# Edits to a nanobody directed at a phage protein from Bacillaceae

The target, a phage protein from Bacillaceae: MGGRPQKEWAIYKGDQFVFMGTTNECAKELGVHPDTIRFYSTPIYKKRLEKRGNLDNSTVVVDLGEVQEND

The starting nanobody, numbered sequentially along its chain: QVQLQESGGGLVQAGGSLRLSCAASGSTSSIEIMGWYRQAPGKEREFVAGISRRGNTNYADSVKGRFTISRDNAKNTVYLQMNSLKPEDTAVYYCAVVVRTGGGGRFYWGGGRQYWGQGTQVTVSS

All structures here are computed rather than measured, so every effect on binding is a prediction.

## p.Trp109Phe

The first mutant carries p.Trp109Phe in CDR3 and is predicted to be neutral. The binder's tryptophan rests against Lys46 and Glu50 in a target helix, whereas the smaller phenylalanine settles on target Leu55 and Val60. Binder Arg54 also stops packing against target Asp15. One set of contacts seems to be traded for another of similar worth, and the starting design remains the running best.

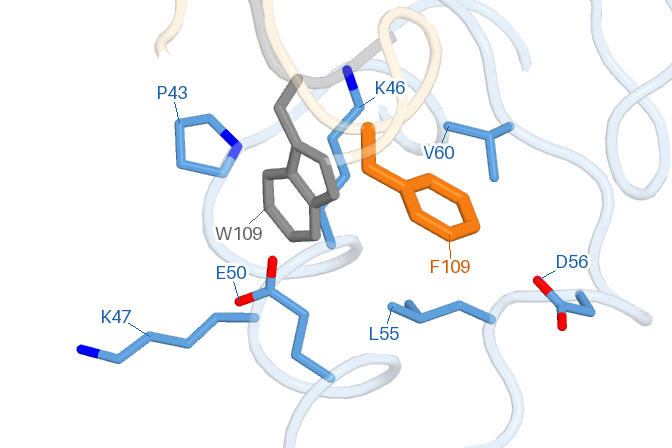
Close-up of p.Trp109Phe, with the old side chain gray, the new one orange and target residues, including Lys46, Glu50, Leu55 and Val60, blue. Here and below, any dashes link polar atoms that lie close in one sampled model; the text goes by what most predictions agree on, which may be fewer bonds.

## p.Asn58Ala

With p.Asn58Ala in CDR2, predicted affinity rises. Alanine gives up the asparagine's hydrogen bond to the backbone of target Val18, but lies against both Val18 and Phe17. Binder Ser52 now reaches Phe17 too, and binder Phe47 reaches target Met20. In the framework, Tyr37 shifts its hydrogen bond from the Met20 backbone to target Glu8, and Arg45 loses its salt bridge to target Glu25. A small nonpolar side chain may let the binder sit more snugly on this hydrophobic strand. The mutant becomes the running best.

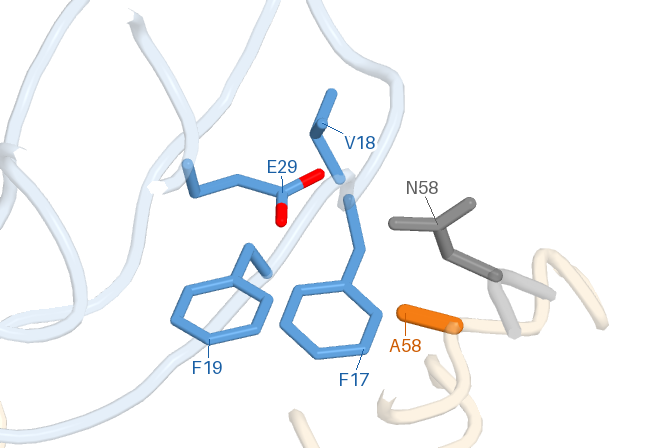
The p.Asn58Ala edit beside target Phe17, Val18 and Phe19.

## p.Asn56Pro, p.Gly112Asn and p.Arg113Lys

Together, p.Asn56Pro, p.Gly112Asn and p.Arg113Lys are expected to hurt. In CDR2, proline abandons target Gln16 and only grazes Phe17. In CDR3, Asn112 meets target Leu64 but lacks the glycine's backbone hydrogen bond with target Asp63, while Lys113 stays as peripheral as the arginine. The lost backbone pairing is a plausible cost, though no edit is isolated.

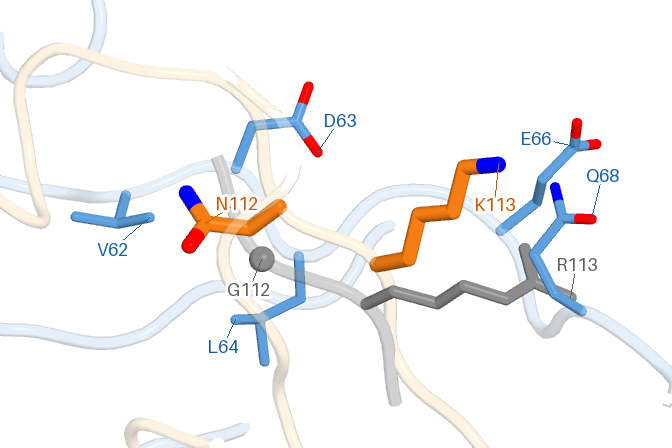
The p.Gly112Asn and p.Arg113Lys edits near target Asp63, Leu64 and Gln68.

## p.Ile51Lys, p.Ser52Tyr and p.Tyr108Phe

Combining p.Ile51Lys, p.Ser52Tyr and p.Tyr108Phe is predicted to be strongly deleterious. The mutant cannot be placed reliably on the target, so its contacts are unknown. In the running best, CDR2 residues Ile51 and Ser52 border target Phe17, and CDR3 Tyr108 covers target Leu55 and Val60 while its backbone bonds to Lys46. Added charge and bulk near Phe17 could be responsible, as could the missing hydroxyl.

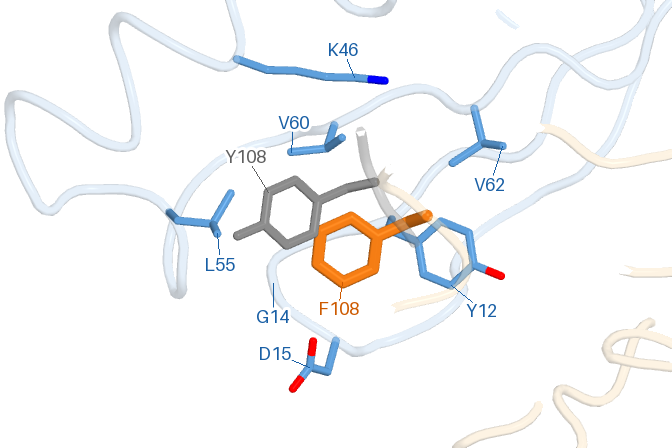
The p.Tyr108Phe edit among target Tyr12, Lys46, Leu55 and Val60.

## p.Phe107Thr

The modelled interface deteriorates with p.Phe107Thr in CDR3. The phenylalanine ring sits on target strand residues Tyr12 and Val62, but threonine contacts Leu55 instead, and the salt bridge between binder Arg45 and target Glu8 disappears. A short, polar side chain probably cannot cover the same hydrophobic surface.

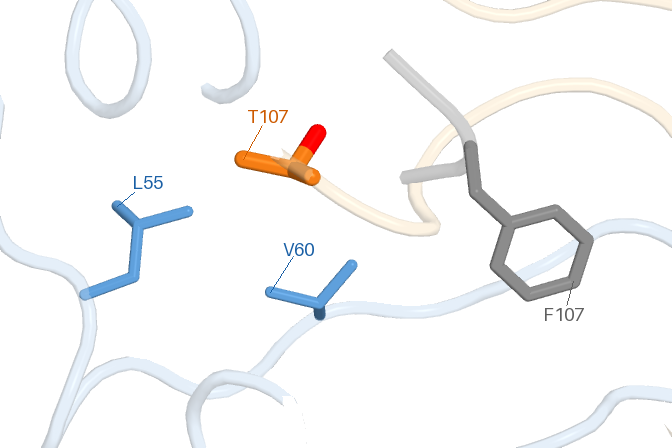
The p.Phe107Thr edit near target Leu55 and Val60, with the old binder laid onto the new pose.

## p.Ile51Phe, p.Asn56Tyr and p.Gly110Met

Predicted affinity falls for the mutant bearing p.Ile51Phe, p.Asn56Tyr and p.Gly110Met. Phe51 remains marginal to the interface, Tyr56 spreads over target Asp15, Gln16 and Phe17, and Met110 leans on target Lys46 and bonds to it through the backbone. However, binder Phe107 leaves target Tyr12 and Val62 for Leu49 and Leu55, and binder Tyr108 loses target Val60. This rearrangement of CDR3 may outweigh the new contacts.

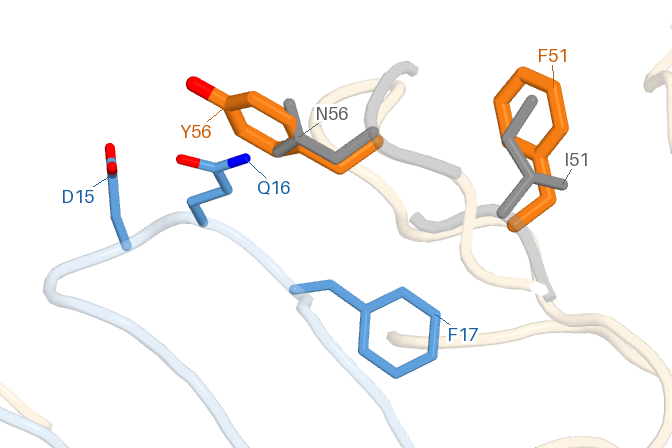
The p.Asn56Tyr and p.Ile51Phe edits with target Asp15, Gln16 and Phe17.

## p.Ile33Lys, p.Gly50Asp and p.Gly112Glu

The edits p.Ile33Lys, p.Gly50Asp and p.Gly112Glu are predicted to destabilize the complex severely, and no trustworthy binding mode emerges. All three introduce charge. They do so where CDR1 Ile33 meets target Tyr12, Phe17 and Met20, where CDR2 Gly50 skirts Phe17, and where CDR3 Gly112 pairs with the backbone of the acidic target Asp63. Burial of charge or repulsion could explain the result, but the contributions cannot be separated.

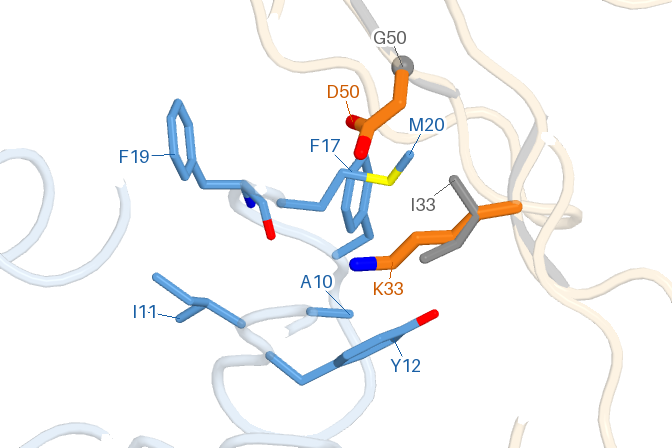
The p.Ile33Lys and p.Gly50Asp edits near target Tyr12, Phe17 and Met20, with the mutant laid onto the earlier design's pose.

## p.Tyr108Glu

On its own, p.Tyr108Glu is expected to hurt. The tyrosine's packing with target Leu55 and Val60 and its backbone bond to Lys46 vanish, and glutamate finds no lasting partner. The pose shifts, with binder Trp109 leaving Lys46 to take over target Tyr12 and Val62 from binder Phe107. A carboxylate appears to be a poor substitute for a large ring on this nonpolar patch.

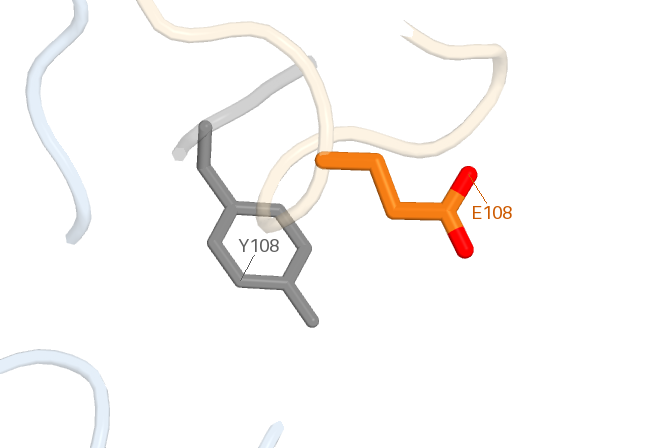
The p.Tyr108Glu edit, with the old binder laid onto the new pose and no target residue close enough to be drawn.

## p.Gly110Asp

The CDR3 edit p.Gly110Asp is predicted to be deleterious. Like glycine, aspartate only brushes target Lys46 and Val62. It forms no salt bridge with the lysine and comes near the acidic target Asp63. Binder Phe107 again moves from target Tyr12 and Val62 to Leu55, and binder Trp109 trades target Glu50 for Val62, suggesting that a side chain here disturbs the loop.

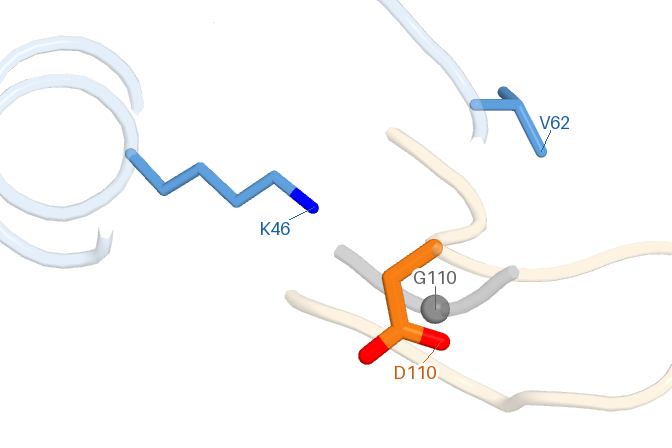
The p.Gly110Asp edit beside target Lys46 and Val62.

## p.Gly110Leu

With p.Gly110Leu, the modelled interface also deteriorates. Leucine makes only glancing contact with target Lys46, Val62 and Asp63. Despite new hydrogen bonds elsewhere, the binder loses the Arg45 salt bridge to target Glu8, and its Phe107 comes off Tyr12 and Val62. Methionine, aspartate and leucine at 110 all coincide with this displacement of Phe107, so the loop probably needs glycine's small size or backbone freedom.

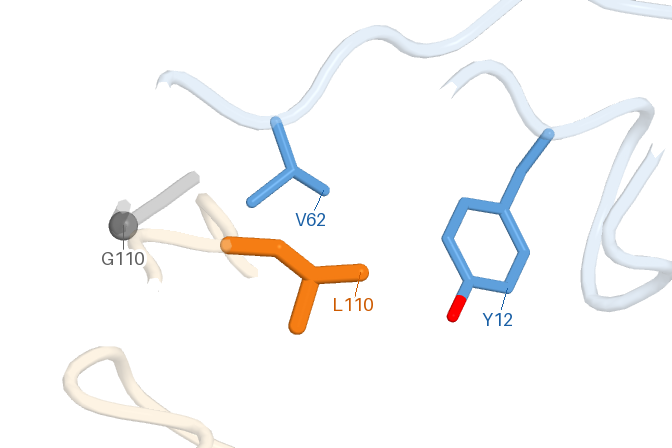
The p.Gly110Leu edit near target Tyr12 and Val62.

## p.Trp109Phe on the Ala58 background

Made in the running best, which now carries Ala58, p.Trp109Phe is predicted to be beneficial. The tryptophan contacts target Lys46 and Glu50, while phenylalanine keeps Glu50 and adds Leu49 and Leu55. The smaller ring may fit better between these leucines. Since the same edit is predicted to be neutral in the starting design, its value seems to depend on how the rest of the binder sits. This mutant is the new running best.

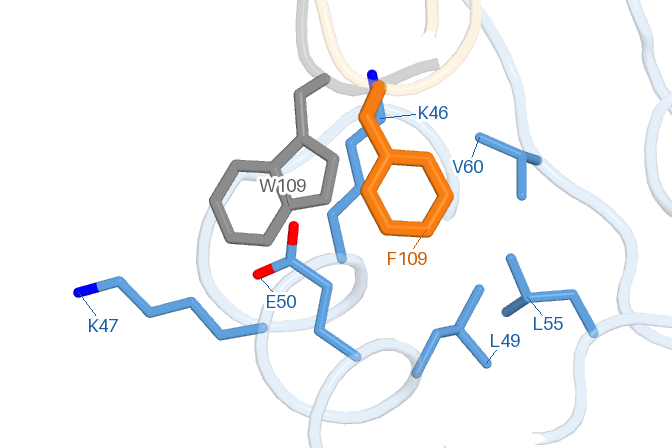
The p.Trp109Phe edit with target Lys46, Leu49, Glu50 and Leu55.

## p.Ser52Arg, p.Tyr108Gly and p.Tyr115Arg

Predicted affinity falls sharply with p.Ser52Arg, p.Tyr108Gly and p.Tyr115Arg, and the mutant's placement is too uncertain to yield contacts. Glycine removes a ring that by now spans target Tyr12, Gly14, Asp15, Leu55 and Val60, and Arg52 puts a long, charged side chain where serine meets target Phe17. Either could be costly. Binder Tyr115 has no persistent target contact to lose, though its edit cannot be cleared.

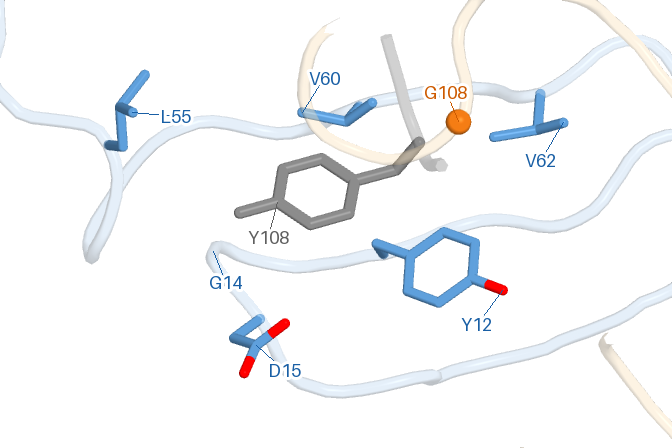
The p.Tyr108Gly edit amid target Tyr12, Asp15, Leu55 and Val60.

## p.Thr101Ile

The edit p.Thr101Ile in CDR3 is expected to hurt. Neither threonine nor isoleucine engages the target consistently, so the contacts do not explain the result.

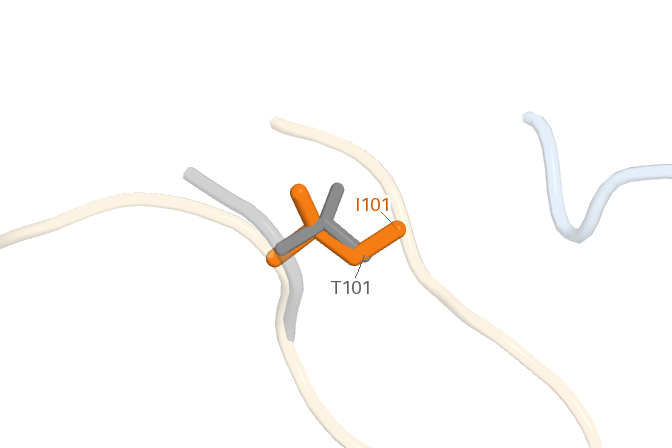
The p.Thr101Ile edit, with no target residue close enough to be drawn.

## p.Arg113Leu

Predicted affinity is essentially unchanged by p.Arg113Leu. The arginine makes slight contact with target Leu64, and leucine rests against Gln68 in a target loop. The positive charge at this edge of CDR3 seems dispensable, but the new contact brings no clear gain, and the running best stays as it is.

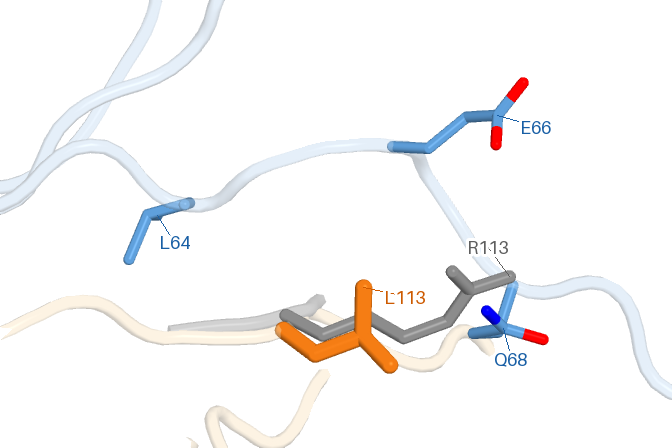
The p.Arg113Leu edit near target Leu64, Glu66 and Gln68.

## p.Tyr108His

The edit p.Tyr108His is predicted to destabilize the complex. Histidine keeps target Tyr12 and picks up Val62, but relinquishes Gly14, Asp15, Leu55 and Val60. New framework contacts, from binder Tyr37 to target Glu8 and binder Glu44 to target Gln6, do not compensate. The smaller, more polar ring apparently cannot span the tyrosine's site.

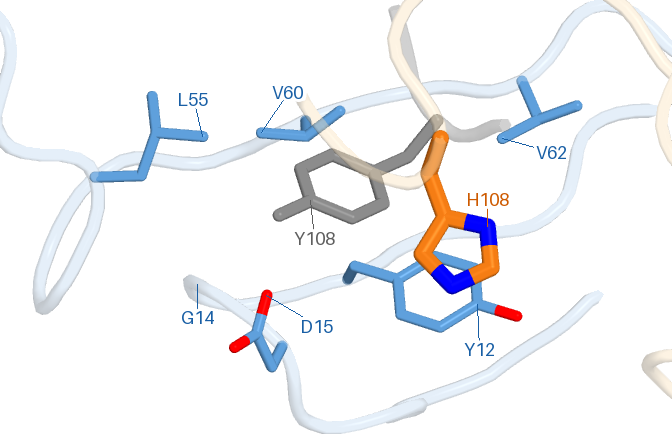
The p.Tyr108His edit among target Tyr12, Leu55, Val60 and Val62.

## p.Asn56Leu

In CDR2, p.Asn56Leu is expected to hurt considerably. Leucine lies against target Gln16 just as asparagine does, so the contacts do not account for so large an effect. One possibility is that this position, beside the polar target Asp15 and Gln16, is better served by a small polar residue.

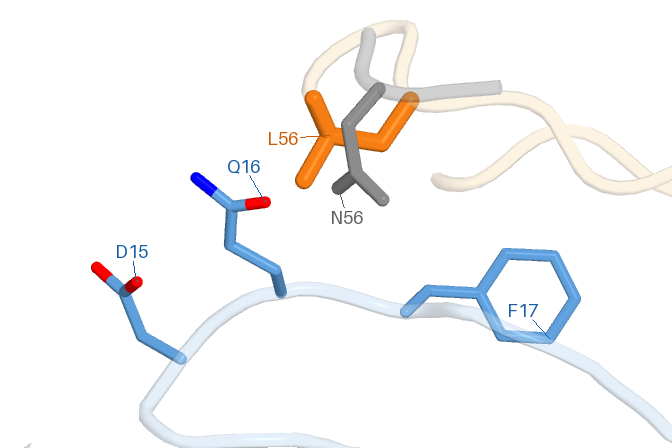
The p.Asn56Leu edit beside target Asp15, Gln16 and Phe17.

## p.Phe107Tyr

Adding a hydroxyl through p.Phe107Tyr is predicted to be deleterious. The ring moves from target Tyr12 and Val62 to Gly14, Asp15 and Leu55. Binder Tyr108 loses its packing with Asp15, and binder Ala58 parts from target Val18. Aromatic character alone thus seems insufficient, perhaps because the phenylalanine's site cannot accommodate a polar tip.

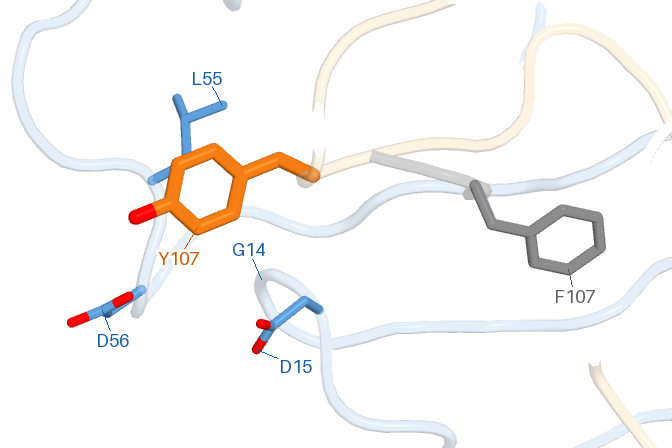
The p.Phe107Tyr edit near target Gly14, Asp15 and Leu55, with the old binder laid onto the new pose.

## p.Ser52Thr, p.Asn56Asp and p.Gln114Met

The modelled interface improves with p.Ser52Thr, p.Asn56Asp and p.Gln114Met. Thr52 preserves the contact with target Phe17, while Asp56 sits only lightly against target Asp15, Gln16 and Phe17. In CDR3, Met114 packs against target Glu8 and Leu64, which glutamine merely skims. Binder Tyr37 also packs against Glu8, and binder Arg54 gains a hydrogen bond to the Asp15 backbone, although binder Glu44 approaches the like-charged target Glu25. Closer packing may explain the gain, but no single edit can be credited. All three pass into the running best.

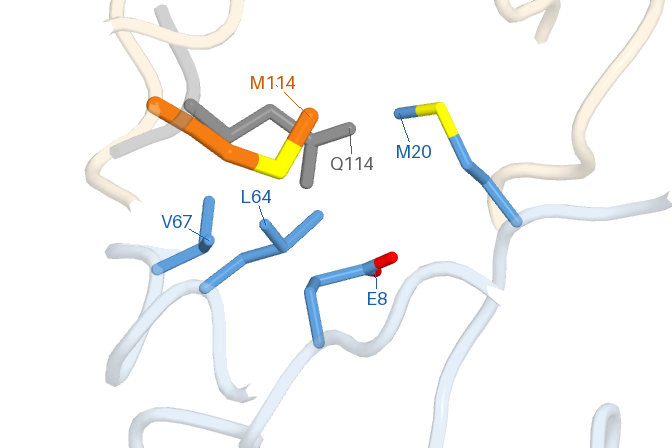
The p.Gln114Met edit with target Glu8, Met20, Leu64 and Val67.

## p.Phe107Ala

With p.Phe107Ala, predicted affinity falls steeply. Alanine loses target Tyr12 and Val62 and holds no other contact. The salt bridge from binder Arg54 to target Asp15 and the backbone bond from binder Tyr108 to target Lys46 also disappear. Binder Phe109 gains target Val60 and binder Glu44 moves away from target Glu25, but neither makes up the loss. The ring at 107 probably both supplies packing and steadies its surroundings.

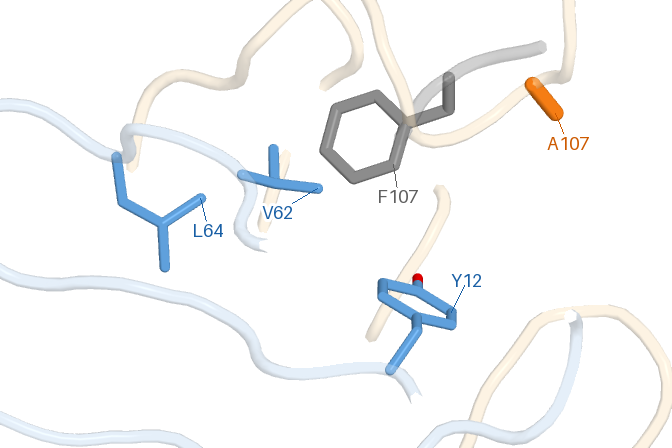
The p.Phe107Ala edit near target Tyr12, Val62 and Leu64.

## The final design and the target's preferences

The best design overall carries p.Ser52Thr, p.Asn56Asp, p.Asn58Ala, p.Trp109Phe and p.Gln114Met. Its predicted binding is far better than that of the starting nanobody, and its interface is modelled with confidence.

Its sequence is: QVQLQESGGGLVQAGGSLRLSCAASGSTSSIEIMGWYRQAPGKEREFVAGITRRGDTAYADSVKGRFTISRDNAKNTVYLQMNSLKPEDTAVYYCAVVVRTGGGGRFYFGGGRMYWGQGTQVTVSS

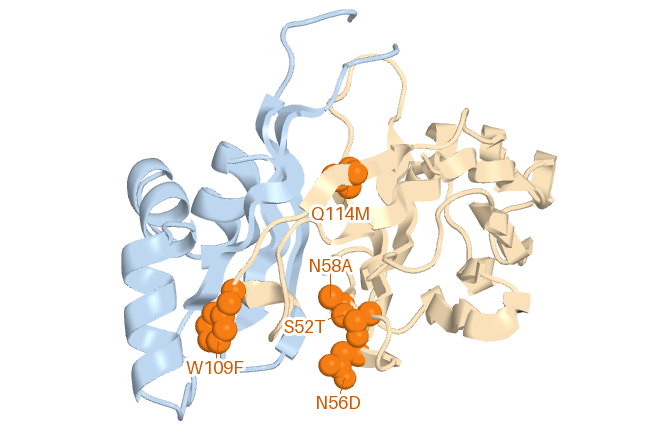
The whole final complex, with the target pale blue, the binder pale orange and the side chains that differ from the start as orange spheres.

The predictions favor a run of aromatic residues in CDR3. Phe107 covers target Tyr12 and Val62, Tyr108 spans Tyr12, Asp15, Leu55 and Val60, and Phe109 meets Lys46, Leu49, Glu50 and Leu55. They also favor glycine at 110, whose backbone bonds to target Lys46 in the final model. Glycine at 112 pairs with the Asp63 backbone, though it is only ever replaced alongside other edits.

Along the target strand from Phe17 to Met20, the favored design offers compact side chains at 52 and 58, supported by Ile33, Tyr37 and Phe47. Binder Val98 and Met114 cover target Leu64, and Trp116 covers Val67. Polar anchors complete the interface, with binder Arg54 and Arg106 forming salt bridges to target Asp15 and Tyr37 hydrogen bonding to target Glu8.

The predictions argue against shrinking position 107 or making it polar, putting smaller or charged residues at 108, adding a side chain at 110, and placing leucine at 56 or isoleucine at 101. On the weaker evidence of combined edits, they also discourage bulk or charge in the binder residues facing target Phe17 at positions 33 and 50 to 52.